Scientist: The starting design is a nanobody against a beta/gamma crystallin from Methylobacteriaceae, with both chains numbered sequentially.

Target: MTRSPFLMLLVLALASAGPAPVNAAEPFRRLPGRDLTARLPGMELTEDVHWTYGFERGGRQRSVSMGTIRTGAWRVRGDELCLDGGPDGARCFQVWAAGNAVDLRRDDGTLPDAGILHKPQSRR

Nanobody: QVQLQESGGGLVQAGSSLRLACAATGSIFSIYRMGWYRQAPGKQRGMVAIILNAGETFYADSVKGRFTISRDNAKNTVYLQMNSLKPEDTATYYCHAIISAAGGSPNNLHSYWGQGTQVTVSS

This is the structural model for those sequences.
Amino acid sequence: MTRSPFLMLLVLALASAGPAPVNAAEPFRRLPGRDLTARLPGMELTEDVHWTYGFERGGRQRSVSMGTIRTGAWRVRGDELCLDGGPDGARCFQVWAAGNAVDLRRDDGTLPDAGILHKPQSRR
Amino acid sequence: QVQLQESGGGLVQAGSSLRLACAATGSIFSIYRMGWYRQAPGKQRGMVAIILNAGETFYADSVKGRFTISRDNAKNTVYLQMNSLKPEDTATYYCHAIISAAGGSPNNLHSYWGQGTQVTVSS
Repeated sequence: MTRSPFLMLLVLALASAGPAPVNAAEPFRRLPGRDLTARLPGMELTEDVHWTYGFERGGRQRSVSMGTIRTGAWRVRGDELCLDGGPDGARCFQVWAAGNAVDLRRDDGTLPDAGILHKPQSRR
Repeated sequence: QVQLQESGGGLVQAGSSLRLACAATGSIFSIYRMGWYRQAPGKQRGMVAIILNAGETFYADSVKGRFTISRDNAKNTVYLQMNSLKPEDTATYYCHAIISAAGGSPNNLHSYWGQGTQVTVSS
């Protein structure tokens, strides 16, 4: 068993995995509260067809669902986005993002409210 | 430039299975999320299942244990295996994806919808 030097060179080949062309999505990352405070004011979150959440500067939340407009409040508490204004009290979410793709997630395995965060379109 | 195409819908009897597929085609840089929504007549479009880029899955309570979402990343295709189908599963099923198109910024993601495929479950 006298040829061990050449086997050690084969181990180094494992470190040379080349990059592939990238179509891999970046992972979602949870946004801390300072990022929510920086990114949400003046923005809308929508999945384009059924609903939009609007996060007005000053804490007014305006939502549209199936053409019905609702008004309430939004605020950042710790590292969570909280939406107020329903009879069930505040609903708070962890906010996960990958670029402008945003999820409002709860830590109980329920369906996230998933959409794209963007600036509102100018009115004509 | 990016399109979603659903397939696999049809008319089946209660208790049957179907498998839906949704292929994302075009100039795709990355896919961040794919999923299925459904809309029955007179109802809002509701989420059925999603799969994230890391493989995490989420399901509506009404389909847990009966439906399974999966993805083939090499084909940019998401599947919905629907077992033990019920008449209340009758709906138009829409594919949804959050995608960064090639030639744009990788952090400029867009929402895409398919045209829908009909699933009808007879009793």

How does it sit?

Colleague: It has no reliably predicted position on the target. All structures and effects on binding here are computed, and none is measured.

Scientist: What does the replacement p.Asn53Tyr do in the nanobody's CDR2?

Colleague: Asn53 has no known partner yet. The candidate is predicted to be deleterious, and with the placement still uncertain, contacts cannot say why.

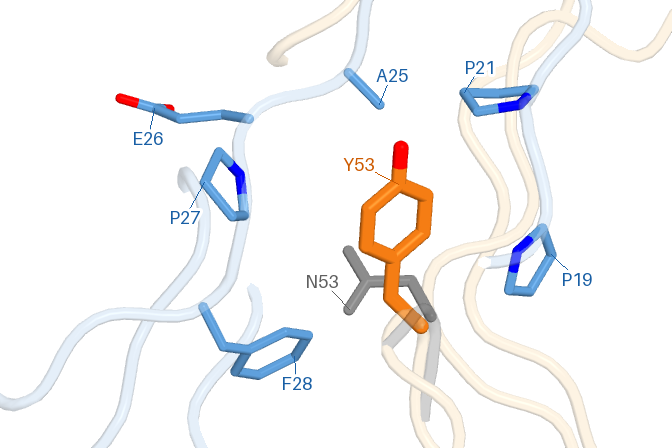
Position 53 in p.Asn53Tyr near target Ala25, Glu26 and Phe28, with the old side chain gray, the new one orange and the target blue. Dashes in these pictures mark polar contacts in a single prediction; some don't hold up in repeat predictions, and the text doesn't count them.

Scientist: And p.Glu56Leu with p.Tyr59Arg, also in CDR2?

Colleague: Neither original residue has dependable contacts. The pair is predicted to be deleterious. The binding mode stays unresolved, and neither replacement can be singled out.

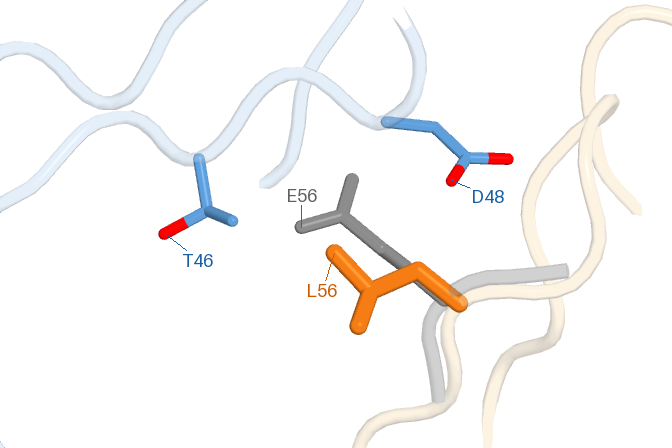
The p.Glu56Leu site near target Thr46 and Asp48, with the parent overlaid on the candidate's pose.

Scientist: What about lengthening an amide in CDR3, with p.Asn108Gln?

Colleague: Asn108 also lacks an established partner. This conservative change is predicted to be neutral and leaves the placement unsettled, so we keep the parent sequence.

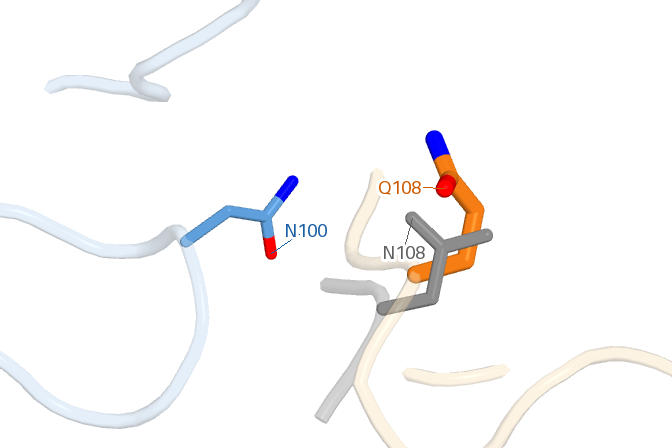
The p.Asn108Gln site beside target Asn100.

Scientist: Suppose p.Glu56Tyr in CDR2 accompanies p.Ile98Val in CDR3?

Colleague: We cannot assign contacts to either old residue. The prediction is deleterious, again without a trustworthy structure to explain it.

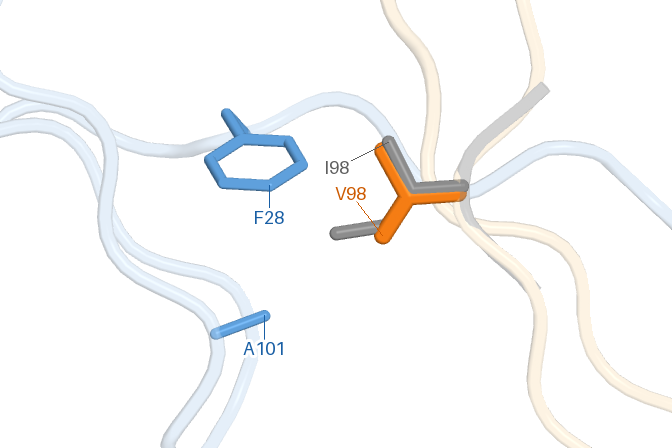
The p.Ile98Val site near target Phe28 and Ala101, with the parent overlaid on the candidate's pose.

Scientist: How about p.Leu52Glu in CDR2 with p.Ile98Trp?

Colleague: Both start as aliphatic residues with unknown partners. Together, the replacements are predicted to be deleterious. The added charge or the added bulk could be responsible, but no clear pose emerges.

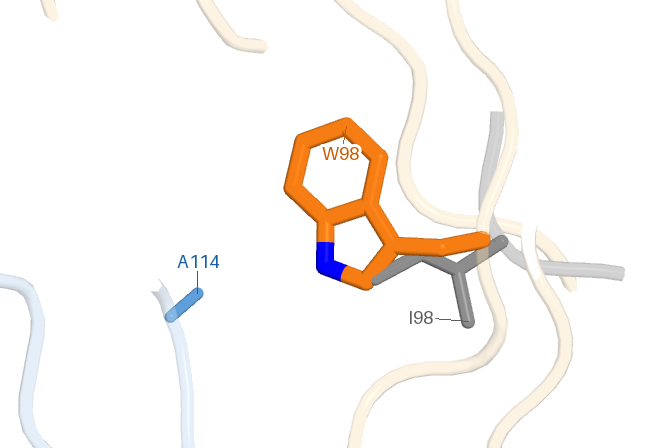
The p.Ile98Trp site near target Ala114, with the parent overlaid on the candidate's pose.

Scientist: And p.Tyr59Arg alone?

Colleague: Tyr59 has no defined contact. Replacing it is predicted to be beneficial, and this becomes the parent sequence. The nanobody now adopts a credible pose, although Arg59 only grazes target Leu111, too little to explain the gain. The result suggests that Leu56 was the liability in the earlier pair.

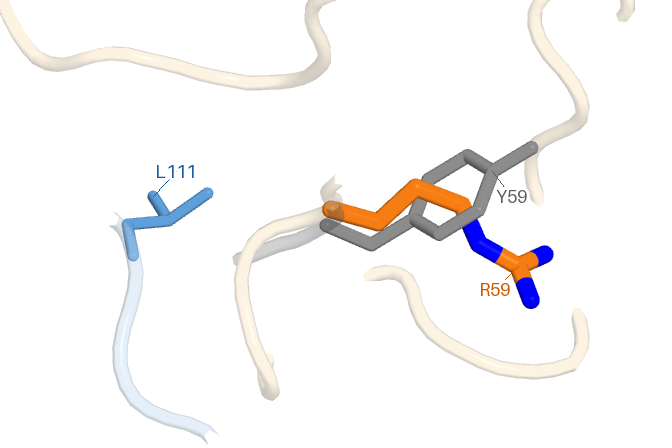
The p.Tyr59Arg site beside target Leu111.

Scientist: What if that parent takes p.Ile98Val?

Colleague: Ile98 rests against target Ala101 and Ile116. Trimming it is predicted to be beneficial, so valine is carried forward. Val98 keeps Ile116 and gives up Ala101. A smaller hydrophobic group may let the surfaces fit more comfortably. Its earlier appearance came with Tyr56 and without Arg59, which may account for the difference.

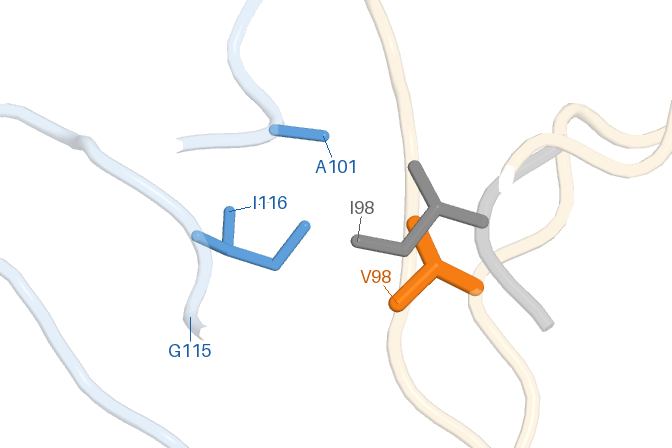
The p.Ile98Val site with target Ala101, Gly115 and Ile116.

Scientist: Does shape matter in p.Leu52Ile?

Colleague: Leu52 lies against the ring of target Phe28. Its isomer is predicted to be deleterious. Ile52 still reaches that ring, so the contacts offer no explanation, though branching nearer the backbone might fit less well.

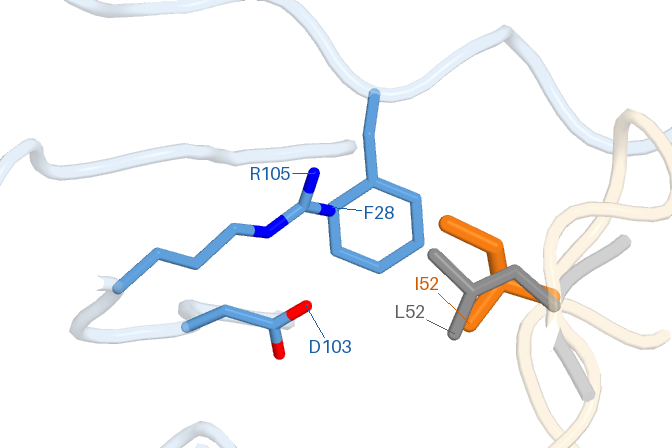
The p.Leu52Ile site with target Phe28, Asp103 and Arg105.

Scientist: And p.Phe58Met, further along CDR2?

Colleague: Phe58 packs against target Arg105 and Pro112. Methionine is predicted to be deleterious, despite keeping both partners. A flat, rigid ring probably suits the arginine and proline better than a flexible chain does.

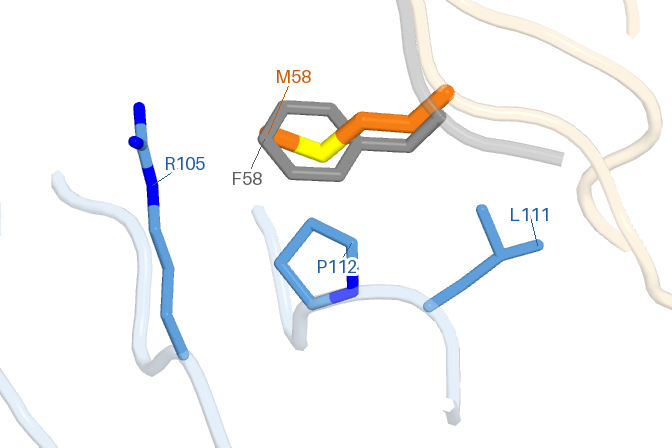
The p.Phe58Met site with target Arg105, Leu111 and Pro112.

Scientist: In CDR1, what happens with p.Arg33Tyr?

Colleague: Arg33 forms a salt bridge with target Asp103 and leans on Ala114. This candidate is predicted to be strongly deleterious, and the pose is no longer reliable. Tyrosine lacks the positive charge, which suggests that the salt bridge anchors the nanobody.

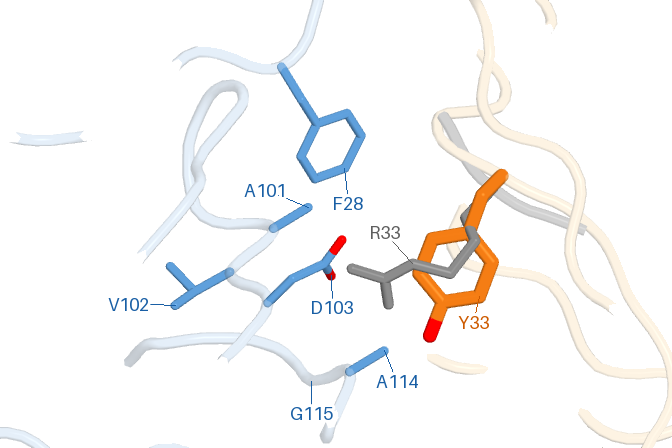
The p.Arg33Tyr site near target Asp103 and Ala114, with the candidate overlaid on the parent's pose.

Scientist: Take p.Tyr32Gln in CDR1 with p.Ser111Thr in CDR3.

Colleague: Tyr32 covers target Ala25 and Ala98, while Ser111 sits against target Asp48. The combination is predicted to be highly deleterious. Gln32 retains both alanines and hydrogen-bonds to the Glu26 backbone, but Thr111 only brushes target Glu47, Asp48 and Ile116. The nanobody's Asn53 gains a hydrogen bond to the Ala25 backbone while losing Phe28, and its Leu109 leaves target Asn100. The new bonds apparently cannot offset looser packing, though either replacement could be the cause.

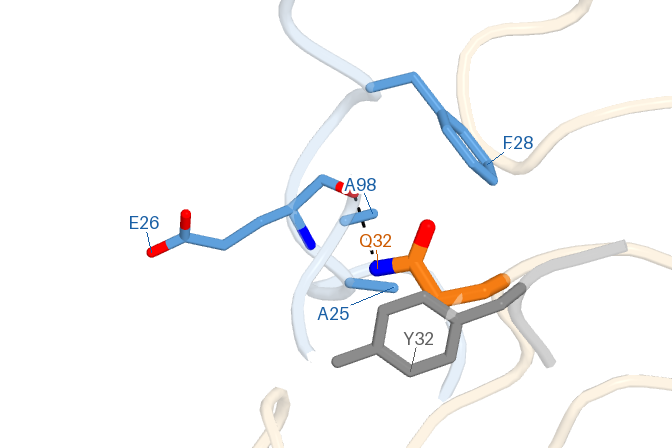
The p.Tyr32Gln site with target Ala25, Glu26 and Ala98.

Scientist: And p.Tyr32Asp by itself?

Colleague: It removes the same ring from those target alanines. The predicted effect is severely deleterious, with no dependable placement left. A short, charged side chain probably covers that nonpolar patch poorly, and target Glu26 may repel it.

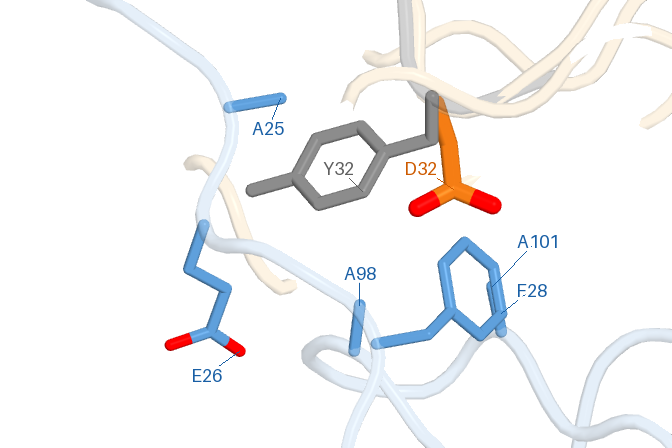
The p.Tyr32Asp site near target Ala25, Glu26 and Ala98, with the candidate overlaid on the parent's pose.

Scientist: Back in CDR2, what of p.Asn53His?

Colleague: Asn53 now nestles against target Ala25 and Phe28 and hydrogen-bonds to the Glu26 backbone. Histidine is predicted to be deleterious. It touches target Asn23 and Ala25 but loses Phe28 and the hydrogen bond, while the nanobody's Phe29 picks up target Ala24. Given the tyrosine result too, this spot seems to prefer a compact amide to a ring.

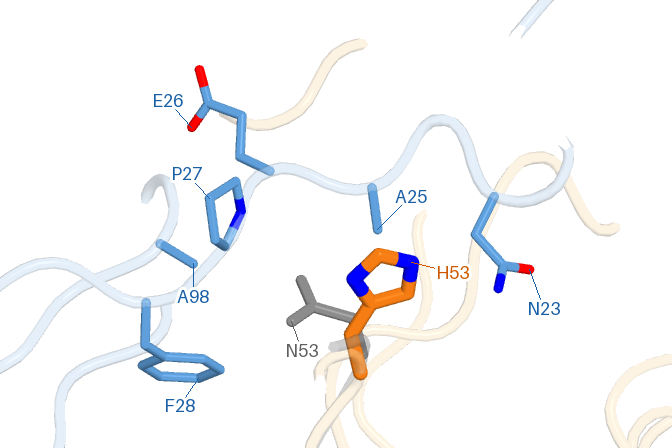
The p.Asn53His site with target Asn23, Ala25, Glu26 and Phe28.

Scientist: What about p.Pro106Asn with p.His110Val in CDR3?

Colleague: Neither old residue touches the target consistently. The pair is predicted to be beneficial, and both enter the parent sequence. Asn106 just skims target Asn100, and Val110 skims Ile116. Elsewhere, the nanobody's Tyr32 gains target Ala101 and its Trp113 hydrogen-bonds to Asp48. Its Leu109 gains packing with Ile116 while losing a backbone hydrogen bond to Asn100. The loop may settle so that its neighbors fit better, but the credit cannot be divided between the replacements.

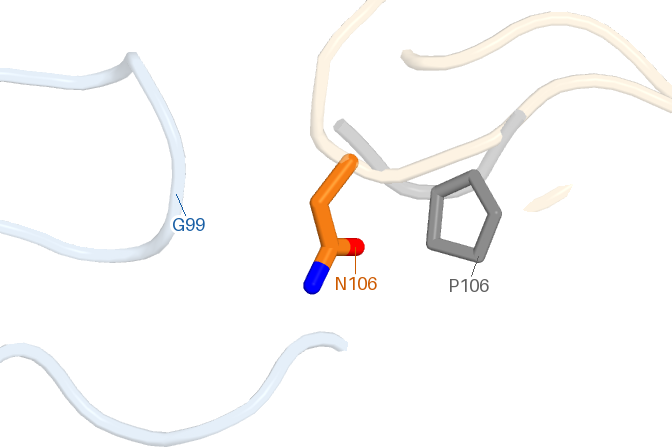
The p.Pro106Asn site near target Gly99.

Scientist: And p.Leu52Pro with p.Ser100Gln in CDR3?

Colleague: Leu52 meets target Phe28, and the nanobody's Ser100 has no lasting contact. This candidate is predicted to be neutral, so the parent stands. Pro52 keeps Phe28, and Gln100 finds no steady partner. The nanobody's Tyr32 and Asn106 gain contacts with target Glu26, the latter a hydrogen bond, and its Ile50 reaches Pro112. However, Tyr32 loses Ala101 and Leu109 loses Ile116. The gains and losses plausibly cancel.

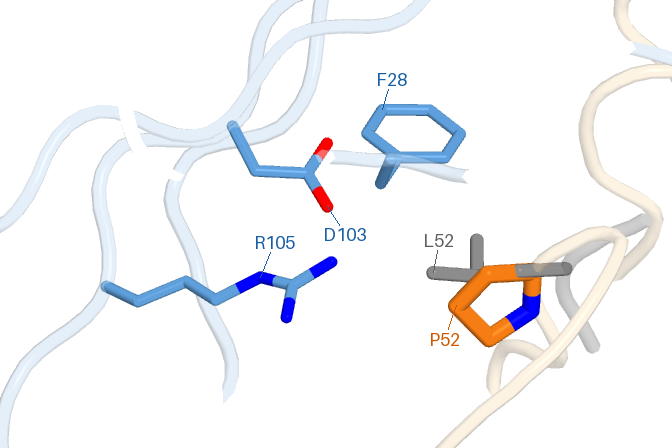
The p.Leu52Pro site with target Phe28, Asp103 and Arg105.

Scientist: What if p.Leu52Pro comes with p.Asn107Asp in CDR3?

Colleague: Leu52 again starts on target Phe28, and Asn107 lightly touches target Asn100. That pairing is predicted to be strongly deleterious, and the pose becomes uncertain. Since proline was tolerated alongside Gln100, suspicion falls on the new negative charge, although Asp107 never appears alone.

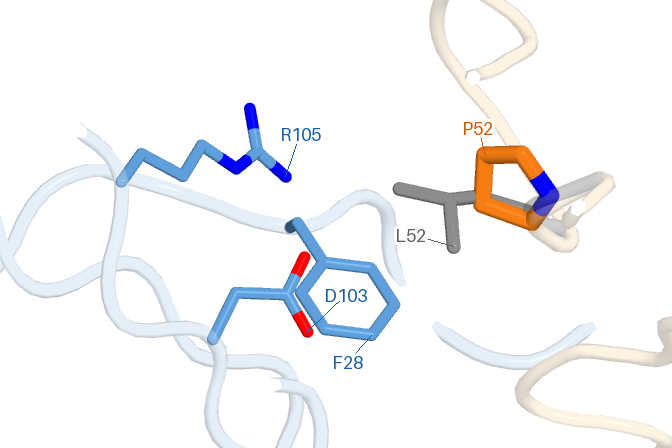
The p.Leu52Pro site near target Phe28, Asp103 and Arg105, with the candidate overlaid on the parent's pose.

Scientist: Which design comes out best overall?

Colleague: The one carrying p.Tyr59Arg, p.Ile98Val, p.Pro106Asn and p.His110Val. It is predicted to be far better than the start, with a confidently modelled interface.

Its sequence: QVQLQESGGGLVQAGSSLRLACAATGSIFSIYRMGWYRQAPGKQRGMVAIILNAGETFRADSVKGRFTISRDNAKNTVYLQMNSLKPEDTATYYCHAVISAAGGSNNNLVSYWGQGTQVTVSS

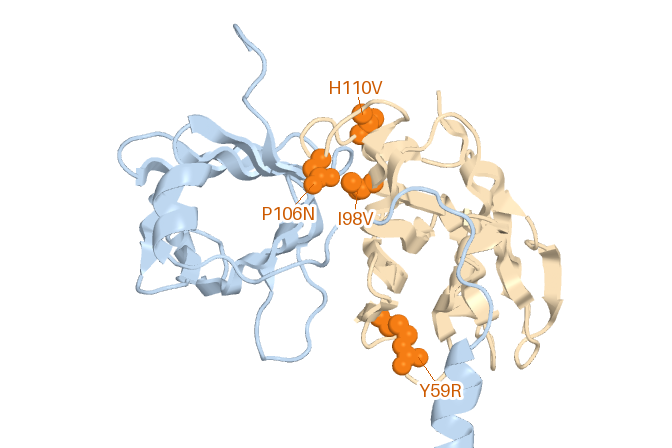
The whole final complex, with the target pale blue, the nanobody pale orange and the side chains that differ from the start as orange spheres.

Scientist: So what does this target want from a binder?

Colleague: The predictions favor a positive charge at nanobody position 33 facing target Asp103, and aromatic rings at 32, over the target's alanines, and at 58, against Arg105 and Pro112. They favor leucine at 52 on target Phe28, a small amide at 53 by the Glu26 backbone, and compact hydrophobic packing on Ile116 from Val98, joined by Leu109. Arg59 and the Asn106 and Val110 pair seem to help indirectly.

The rest of the modelled interface includes nanobody residues 28 to 31 along target Val22, Asn23 and Ala25, and nanobody Ser111 and Trp113 at Asp48. Framework residues also contribute, with Tyr37 on target Glu47 and Met47 on Leu111.

The predictions argue against losing the charge at 33, giving up the rings at 32 or 58, putting isoleucine at 52 or a ring at 53, and, less certainly, placing an acid at 107 or a hydrophobic residue at 56.